Engineer: The target is an ABM domain-containing protein from Agromyces sp. Soil535: MGVVMTQPFILVASYPVKPNKLDEIQDRCQSIAALVESNEPQLLAFHFYFDEAGGRLGVIQVHPDAASMERHMEVIAEHLATAWDWLDDEGGEQHWFGTPPDVLTHYAVEHGETVDAFAAHVAGFTRSQASLVG

The starting nanobody is: QVQLQESGGGLVQPGGSLRLSCSASGSEFSFSSLGWYRQALGKQRELVANITIDGDIYYIDSVKGRFTISRDNAKNMVYLQMNSLKPEDTAVYFCNAIKKLGKNSGLFAFYWGQGTQVTVSS

A model of the two together, with the target as the first chain:
Amino acid sequence: MGVVMTQPFILVASYPVKPNKLDEIQDRCQSIAALVESNEPQLLAFHFYFDEAGGRLGVIQVHPDAASMERHMEVIAEHLATAWDWLDDEGGEQHWFGTPPDVLTHYAVEHGETVDAFAAHVAGFTRSQASLVG
Amino acid sequence: QVQLQESGGGLVQPGGSLRLSCSASGSEFSFSSLGWYRQALGKQRELVANITIDGDIYYIDSVKGRFTISRDNAKNMVYLQMNSLKPEDTAVYFCNAIKKLGKNSGLFAFYWGQGTQVTVSS
């Protein structure tokens, strides 16, 4: 008997790594991944990748819903505060798939910004029952 | 580490007033947005009021003219003065802070208080 899953919320992001911080990638990513794994049991997938040719760190996150993304942003807030010690904000890219958390929507309206998201789900699936039994 | 602590909730009669306070502790308090959300029993969380680092203020329509948000950057405090309270204002009120961490990346840190109960009943 399986759980009916909502449409997933997916984040794909990448950032240049500062050239003098390349030797810190493994430790920093392992620290973040361990924190996320232990504090976010509902998160469906969380992976870091490194593009050696471009010097860019990539991250992909698959959340069951926007509330999971909001929780994630609370969990990693202190790590995010030091992100620019080793990542370069200037070249950062993020792509959001799904309806953003309401706090981000309100923030964007309040600051005259648009939320750059692919909010309208068209089709797809997630294999939910076998991979979520814990 | 940033912590938000709320105070000022309680029981009040219709037409009464309450003032909510939220203190932010930590070494740097340059939040892009500080505000108040509320959640009534069985309802979705909703924005009540927000104040940006530039001093821009936003209210939902149902509280305009009755509620006033303010911030004291020197004390790292945000306040919500609630006047002319109505039973429909009954909810848990949450302090919220958002720090945008980069100009291009959409990288945000979120902070929430534990919530304070406001009950308006005769």

How does it sit?

Analyst: These structures and binding effects are model predictions, so experiments might show otherwise. Numbering is sequential along each chain, not an antibody scheme. CDR3 supplies much of the interface, with F108 and F110 against the target helices bearing M73, V103, L104 and Y107. Framework R45 and W112 engage nearby target acids, while CDR1 and CDR2 meet target Y107, E110 and H111.

Engineer: What about S33R with F110D?

Analyst: S33 in CDR1 touches target Y107; F110 rests against target E70, M73, V103 and L104. Predicted binding is far weaker, with no reliable pose. Burying an acid there is plausibly costly, though S33R may contribute.

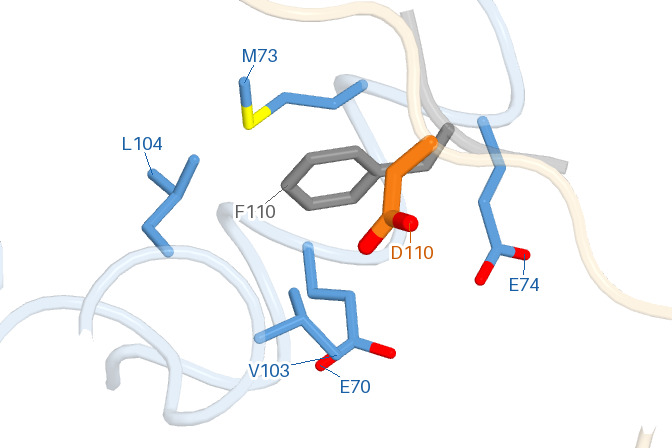
F110D overlaid on the earlier pose near target E70, M73 and V103, with the old side chain gray, the new orange and target residues blue. Throughout, dashed lines are the polar contacts of just the one model drawn; the text follows the consensus of the predictions, so the two can differ.

Engineer: And G102H with F110Y?

Analyst: G102 grazes target W84 and D89, and F110 occupies that largely nonpolar patch. This mutant also comes out far behind in the prediction, without a dependable pose. The patch may disfavor a hydroxyl, but neither replacement is isolated.

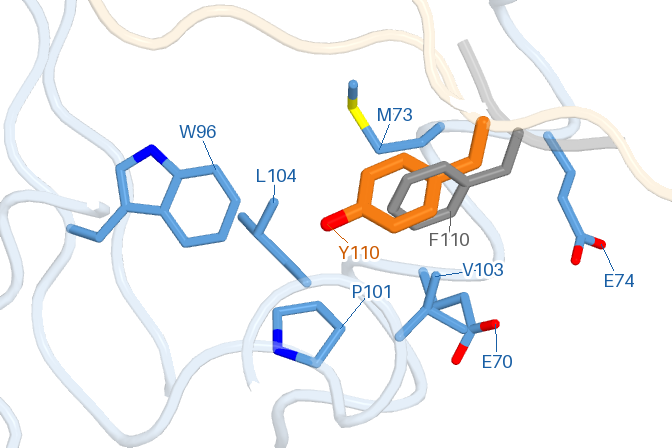
F110Y among target E70, M73, V103 and L104.

Engineer: What does I98D do?

Analyst: I98 in CDR3 leans on target V103 and Y107. Computed binding goes down. Aspartate hydrogen-bonds to target H111, but leaves V103 and approaches E110, while CDR1 loses contacts. Charge repulsion and lost packing probably outweigh the bond.

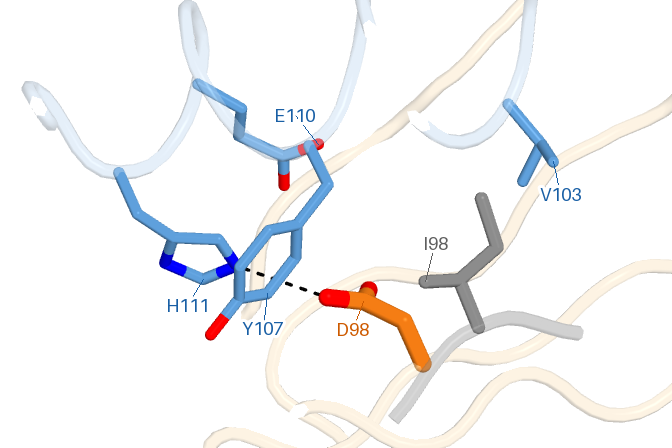
I98D beside target V103, Y107, E110 and H111.

Engineer: How about S33E, L101Y and S105G?

Analyst: S33 meets target Y107, L101 target L80 and W84, and S105 target Y15. Predicted binding is about unchanged, so the baseline stays. Glutamate bonds to target H111 near the like-charged E110, tyrosine adds target A81, and glycine gives up packing. These may cancel.

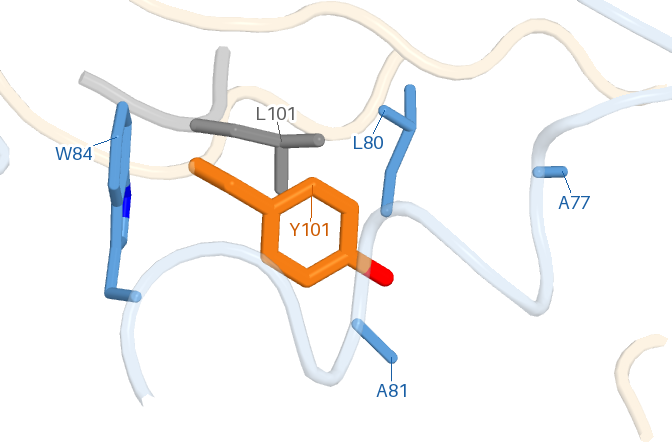
L101Y near target L80, A81 and W84.

Engineer: And G106P?

Analyst: G106 in CDR3 only brushes target Q94. The replacement is predicted to improve binding and enters the baseline. Proline lies against target E93, Q94 and V115, with backbone hydrogen bonds to Y15 and Q94. Its ring likely adds surface while restraining the loop.

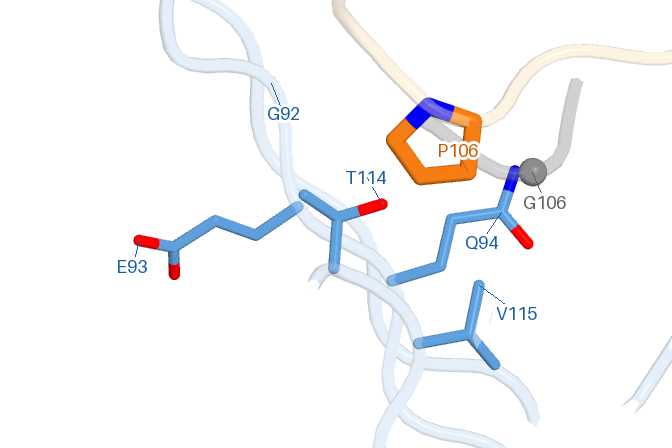
G106P alongside target E93, Q94 and V115.

Engineer: What about L101R, P106T and A109V?

Analyst: L101 meets target L80 and W84, P106 holds those new contacts, and A109 skims target M73, A77 and L80. The mutant is a poorer predicted binder, and its pose shifts. Arginine nears target K18, threonine bonds to target D89 and G92, and valine touches target A77 and L80. Repulsion or losing proline could be responsible.

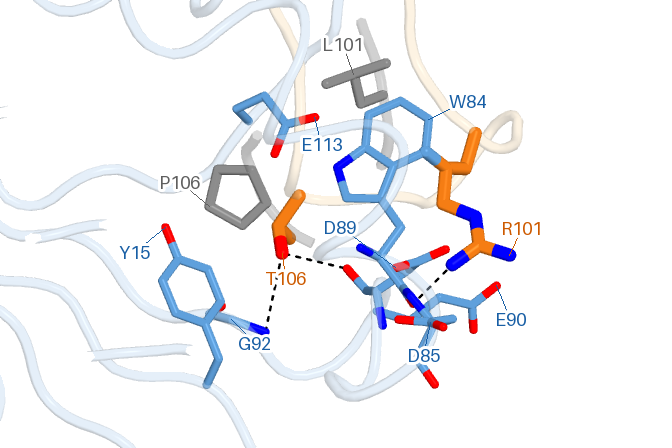
P106T and L101R with target W84, D89 and G92.

Engineer: And F108L alone?

Analyst: In this baseline, F108 has only light contact with target M73 and L80. Predicted binding is weaker. Leucine reaches target Y107, but P106 loses target V115 and F110 loses target E70, suggesting a cost to its neighbors in this loop.

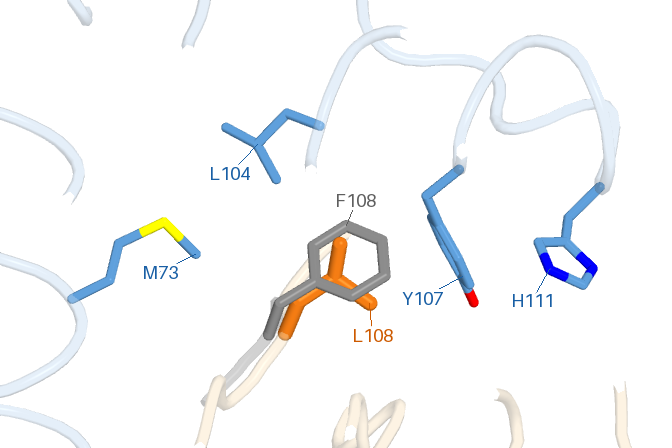
F108L near target M73, L104 and Y107.

Engineer: What happens with N104G?

Analyst: N104 in CDR3 touches and hydrogen-bonds to target D89 and E90. Computed binding goes down sharply. Glycine hardly reaches target D89 and G92, so this version of the loop seems to depend on asparagine's hold.

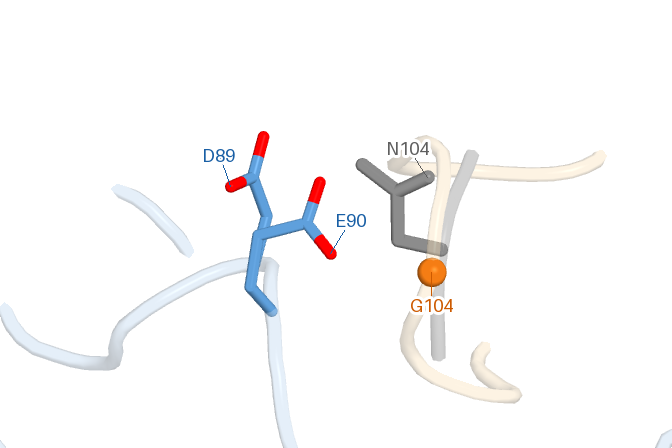
N104G beside target D89 and E90.

Engineer: How about S105V with F110L?

Analyst: S105 touches target Y15 and bonds to D89 and G92; F110 still covers its helical patch. The mutant comes out ahead in the prediction and becomes the baseline. Valine nestles against target Y15, G92 and Q94, and leucine retains target E70, M73 and V103. Nonpolar packing may suit both sites, but the credit cannot be divided.

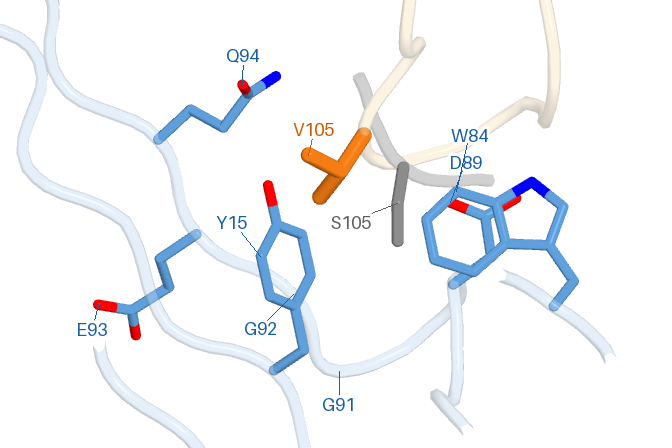
S105V among target Y15, D89, G92 and Q94.

Engineer: And S33D with G102L?

Analyst: S33 touches target Y107 and bonds to E110, while G102 grazes target W84 and D89. Predicted binding is stronger, and both are kept. Aspartate bonds to target H111, and leucine contacts target D89. Those gains may outweigh placing an acid near target E110.

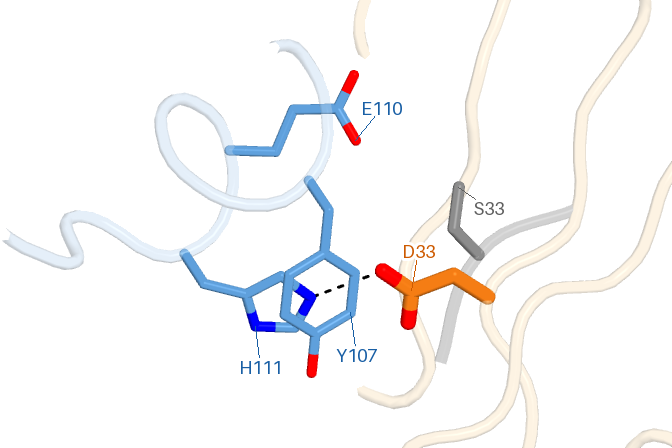
S33D beside target Y107, E110 and H111.

Engineer: What about S32D, Y58F and F108L together?

Analyst: S32 has no steady contact, Y58 in CDR2 bonds to target E110's backbone, and F108 now meets target M73, L104 and Y107. Computed binding goes up, and all three carry forward. D32 and F58 scarcely touch the target, leucine keeps target M73 and Y107, and K103 regains a backbone bond to target D89. Since F108L alone is unfavorable earlier, its companions or the altered loop may make the difference.

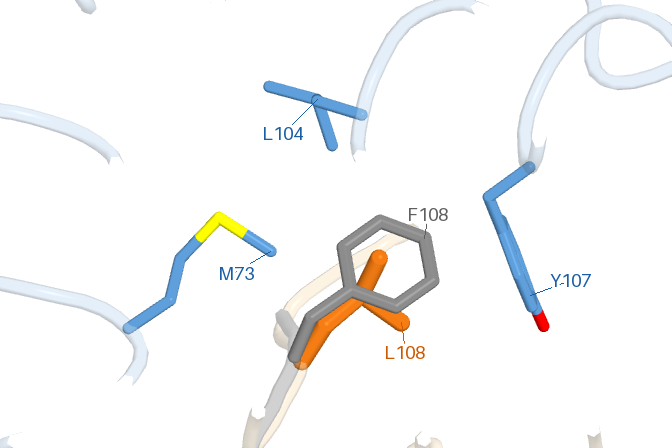
F108L with target M73, L104 and Y107.

Engineer: And F58H with L108V?

Analyst: F58 brushes target E110; L108 sits against target M73 and Y107. The mutant comes out about level in the prediction and is not kept. Histidine stays peripheral and valine retains only target Y107, while P106 gains target W96, perhaps compensating.

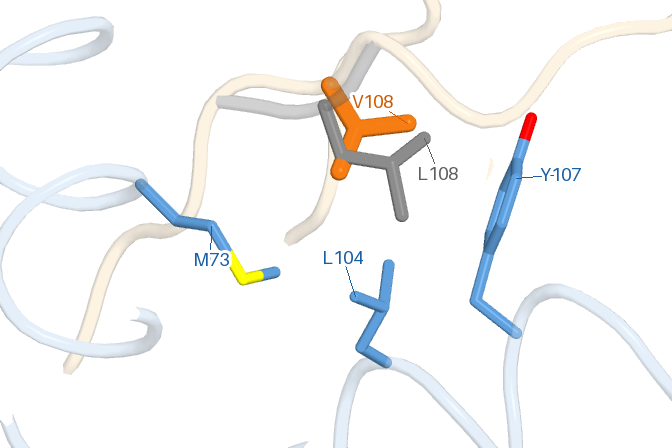
L108V near target M73, L104 and Y107.

Engineer: What do T52N, N104R and L108M do?

Analyst: T52 in CDR2 touches target E110 and H111, N104 target E90, and L108 target M73 and Y107. Together they are predicted to impair binding. Asparagine bonds to target E110, arginine's backbone to target D89 and T114, and methionine adds target L104. Losses elsewhere, including K100's salt bridge to target E113, may count for more.

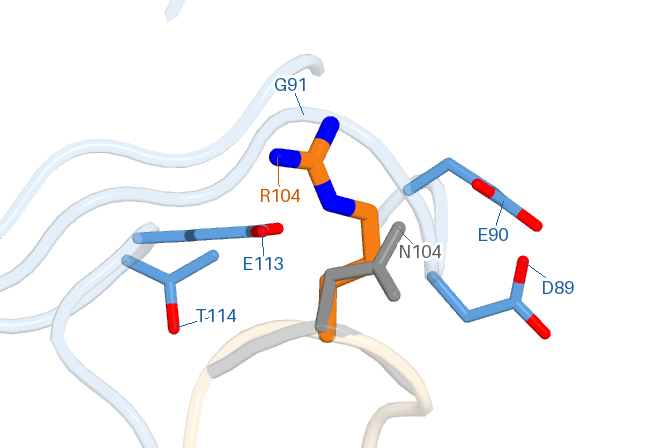
N104R among target D89, E90 and T114.

Engineer: How about I98L with A109M?

Analyst: I98 contacts target Y107, and A109 target I76 and A77. Computed binding holds about steady, leaving the baseline in place. Both retain those contacts, and methionine adds target A81. These sites appear to tolerate nonpolar exchanges.

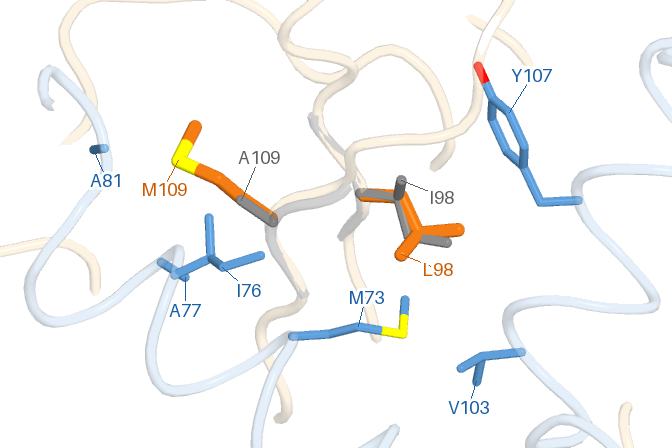
A109M and I98L with target I76, A77, A81 and Y107.

Engineer: And T52R, K100R and N104G?

Analyst: T52 meets target E110 and H111, K100 pairs with target E113, and N104 rests on target E90. Predicted binding is much the same, so the baseline stands. R52 bonds to target E110's backbone, R100 keeps the bridge and bonds to target Y107, and glycine makes a backbone bond with target D89. Glycine may cost less now that N104's hydrogen bonds are already gone, or the arginines may compensate.

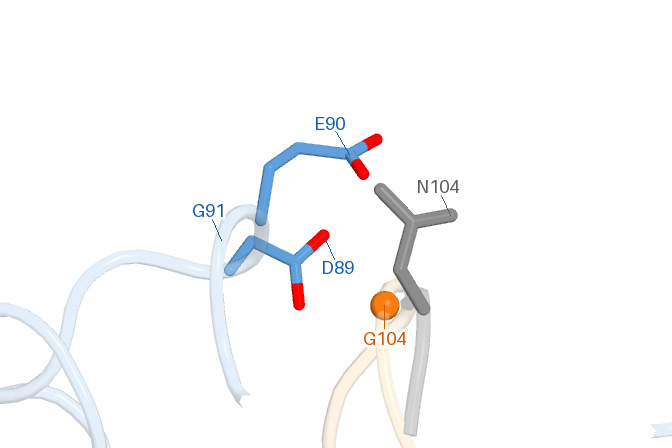
N104G near target D89, E90 and G91.

Engineer: What about L108P with L110M?

Analyst: L108 touches target M73 and Y107; L110 meets target E70, M73, E74 and V103, with a backbone bond to M73. This is a far poorer predicted binder. Proline keeps its site's contacts and adds target L104, but methionine loses both acids and the bond. Proline may distort the backbone here, or methionine may fit badly.

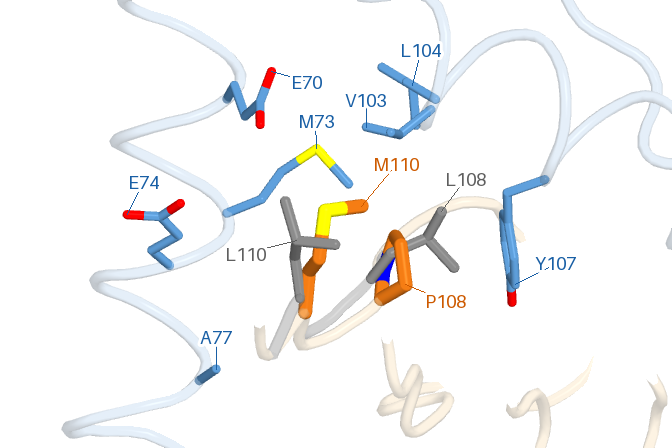
L110M and L108P among target E70, M73, V103 and Y107.

Engineer: And T52N, I98H and N104H?

Analyst: T52 lies against target E110 and H111, I98 against target Y107, and N104 against target E90. The mutant comes out behind in the prediction. H104 bonds to target E90, but N52 and H98 make only glancing contact, so lost helix packing is a likely cause.

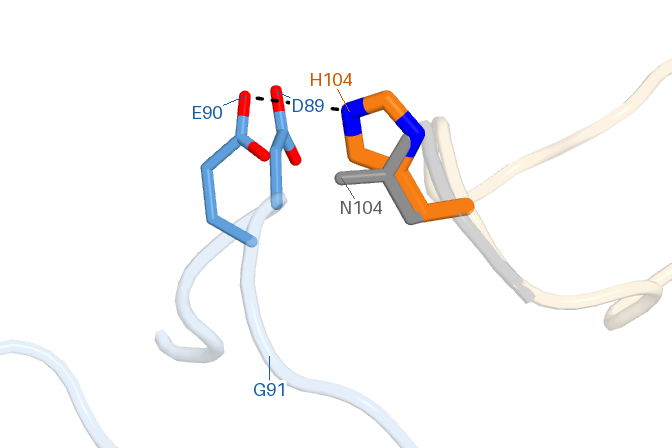
N104H beside target D89, E90 and G91.

Engineer: Which design is best overall?

Analyst: The one carrying S32D, S33D, Y58F, G102L, S105V, G106P, F108L and F110L. It is a far better predicted binder than the start, with a confidently modelled interface: QVQLQESGGGLVQPGGSLRLSCSASGSEFSFDDLGWYRQALGKQRELVANITIDGDIFYIDSVKGRFTISRDNAKNMVYLQMNSLKPEDTAVYFCNAIKKLLKNVPLLALYWGQGTQVTVSS

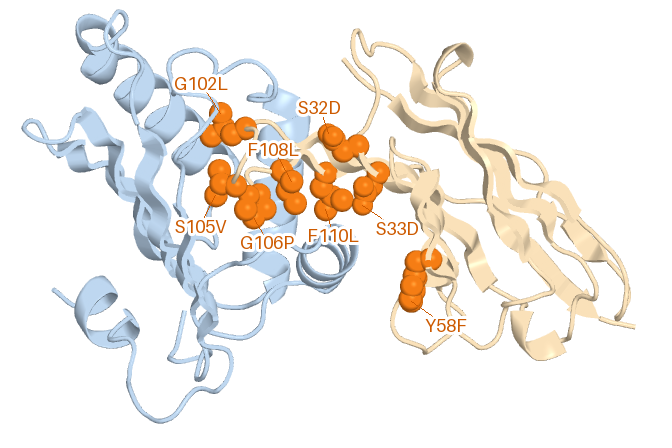
The final complex, with the target pale blue, the binder pale orange and side chains differing from the start as orange spheres.

Engineer: What does this target want from a binder?

Analyst: The predictions favor a largely nonpolar CDR3. Valine at 105 and proline at 106 meet the target strand around Q94, and only the proline's benefit is shown in isolation. Aliphatic residues at 98, 108, 109 and 110 cover the target helices around M73, A77, V103 and Y107. Polar contacts surround these: R45, K100 and K103 pair with target acids, W112 bonds to target E70 and E74, and D33 to target H111.

The predictions argue against aspartate at 98. Less certainly, because other replacements accompany them, they disfavor histidine at 98, asparagine at 52, arginine at 101, proline at 108, and aspartate, tyrosine or methionine at 110. Glycine at 104 and leucine at 108 fare differently in different company, so each needs judging in the loop that carries it.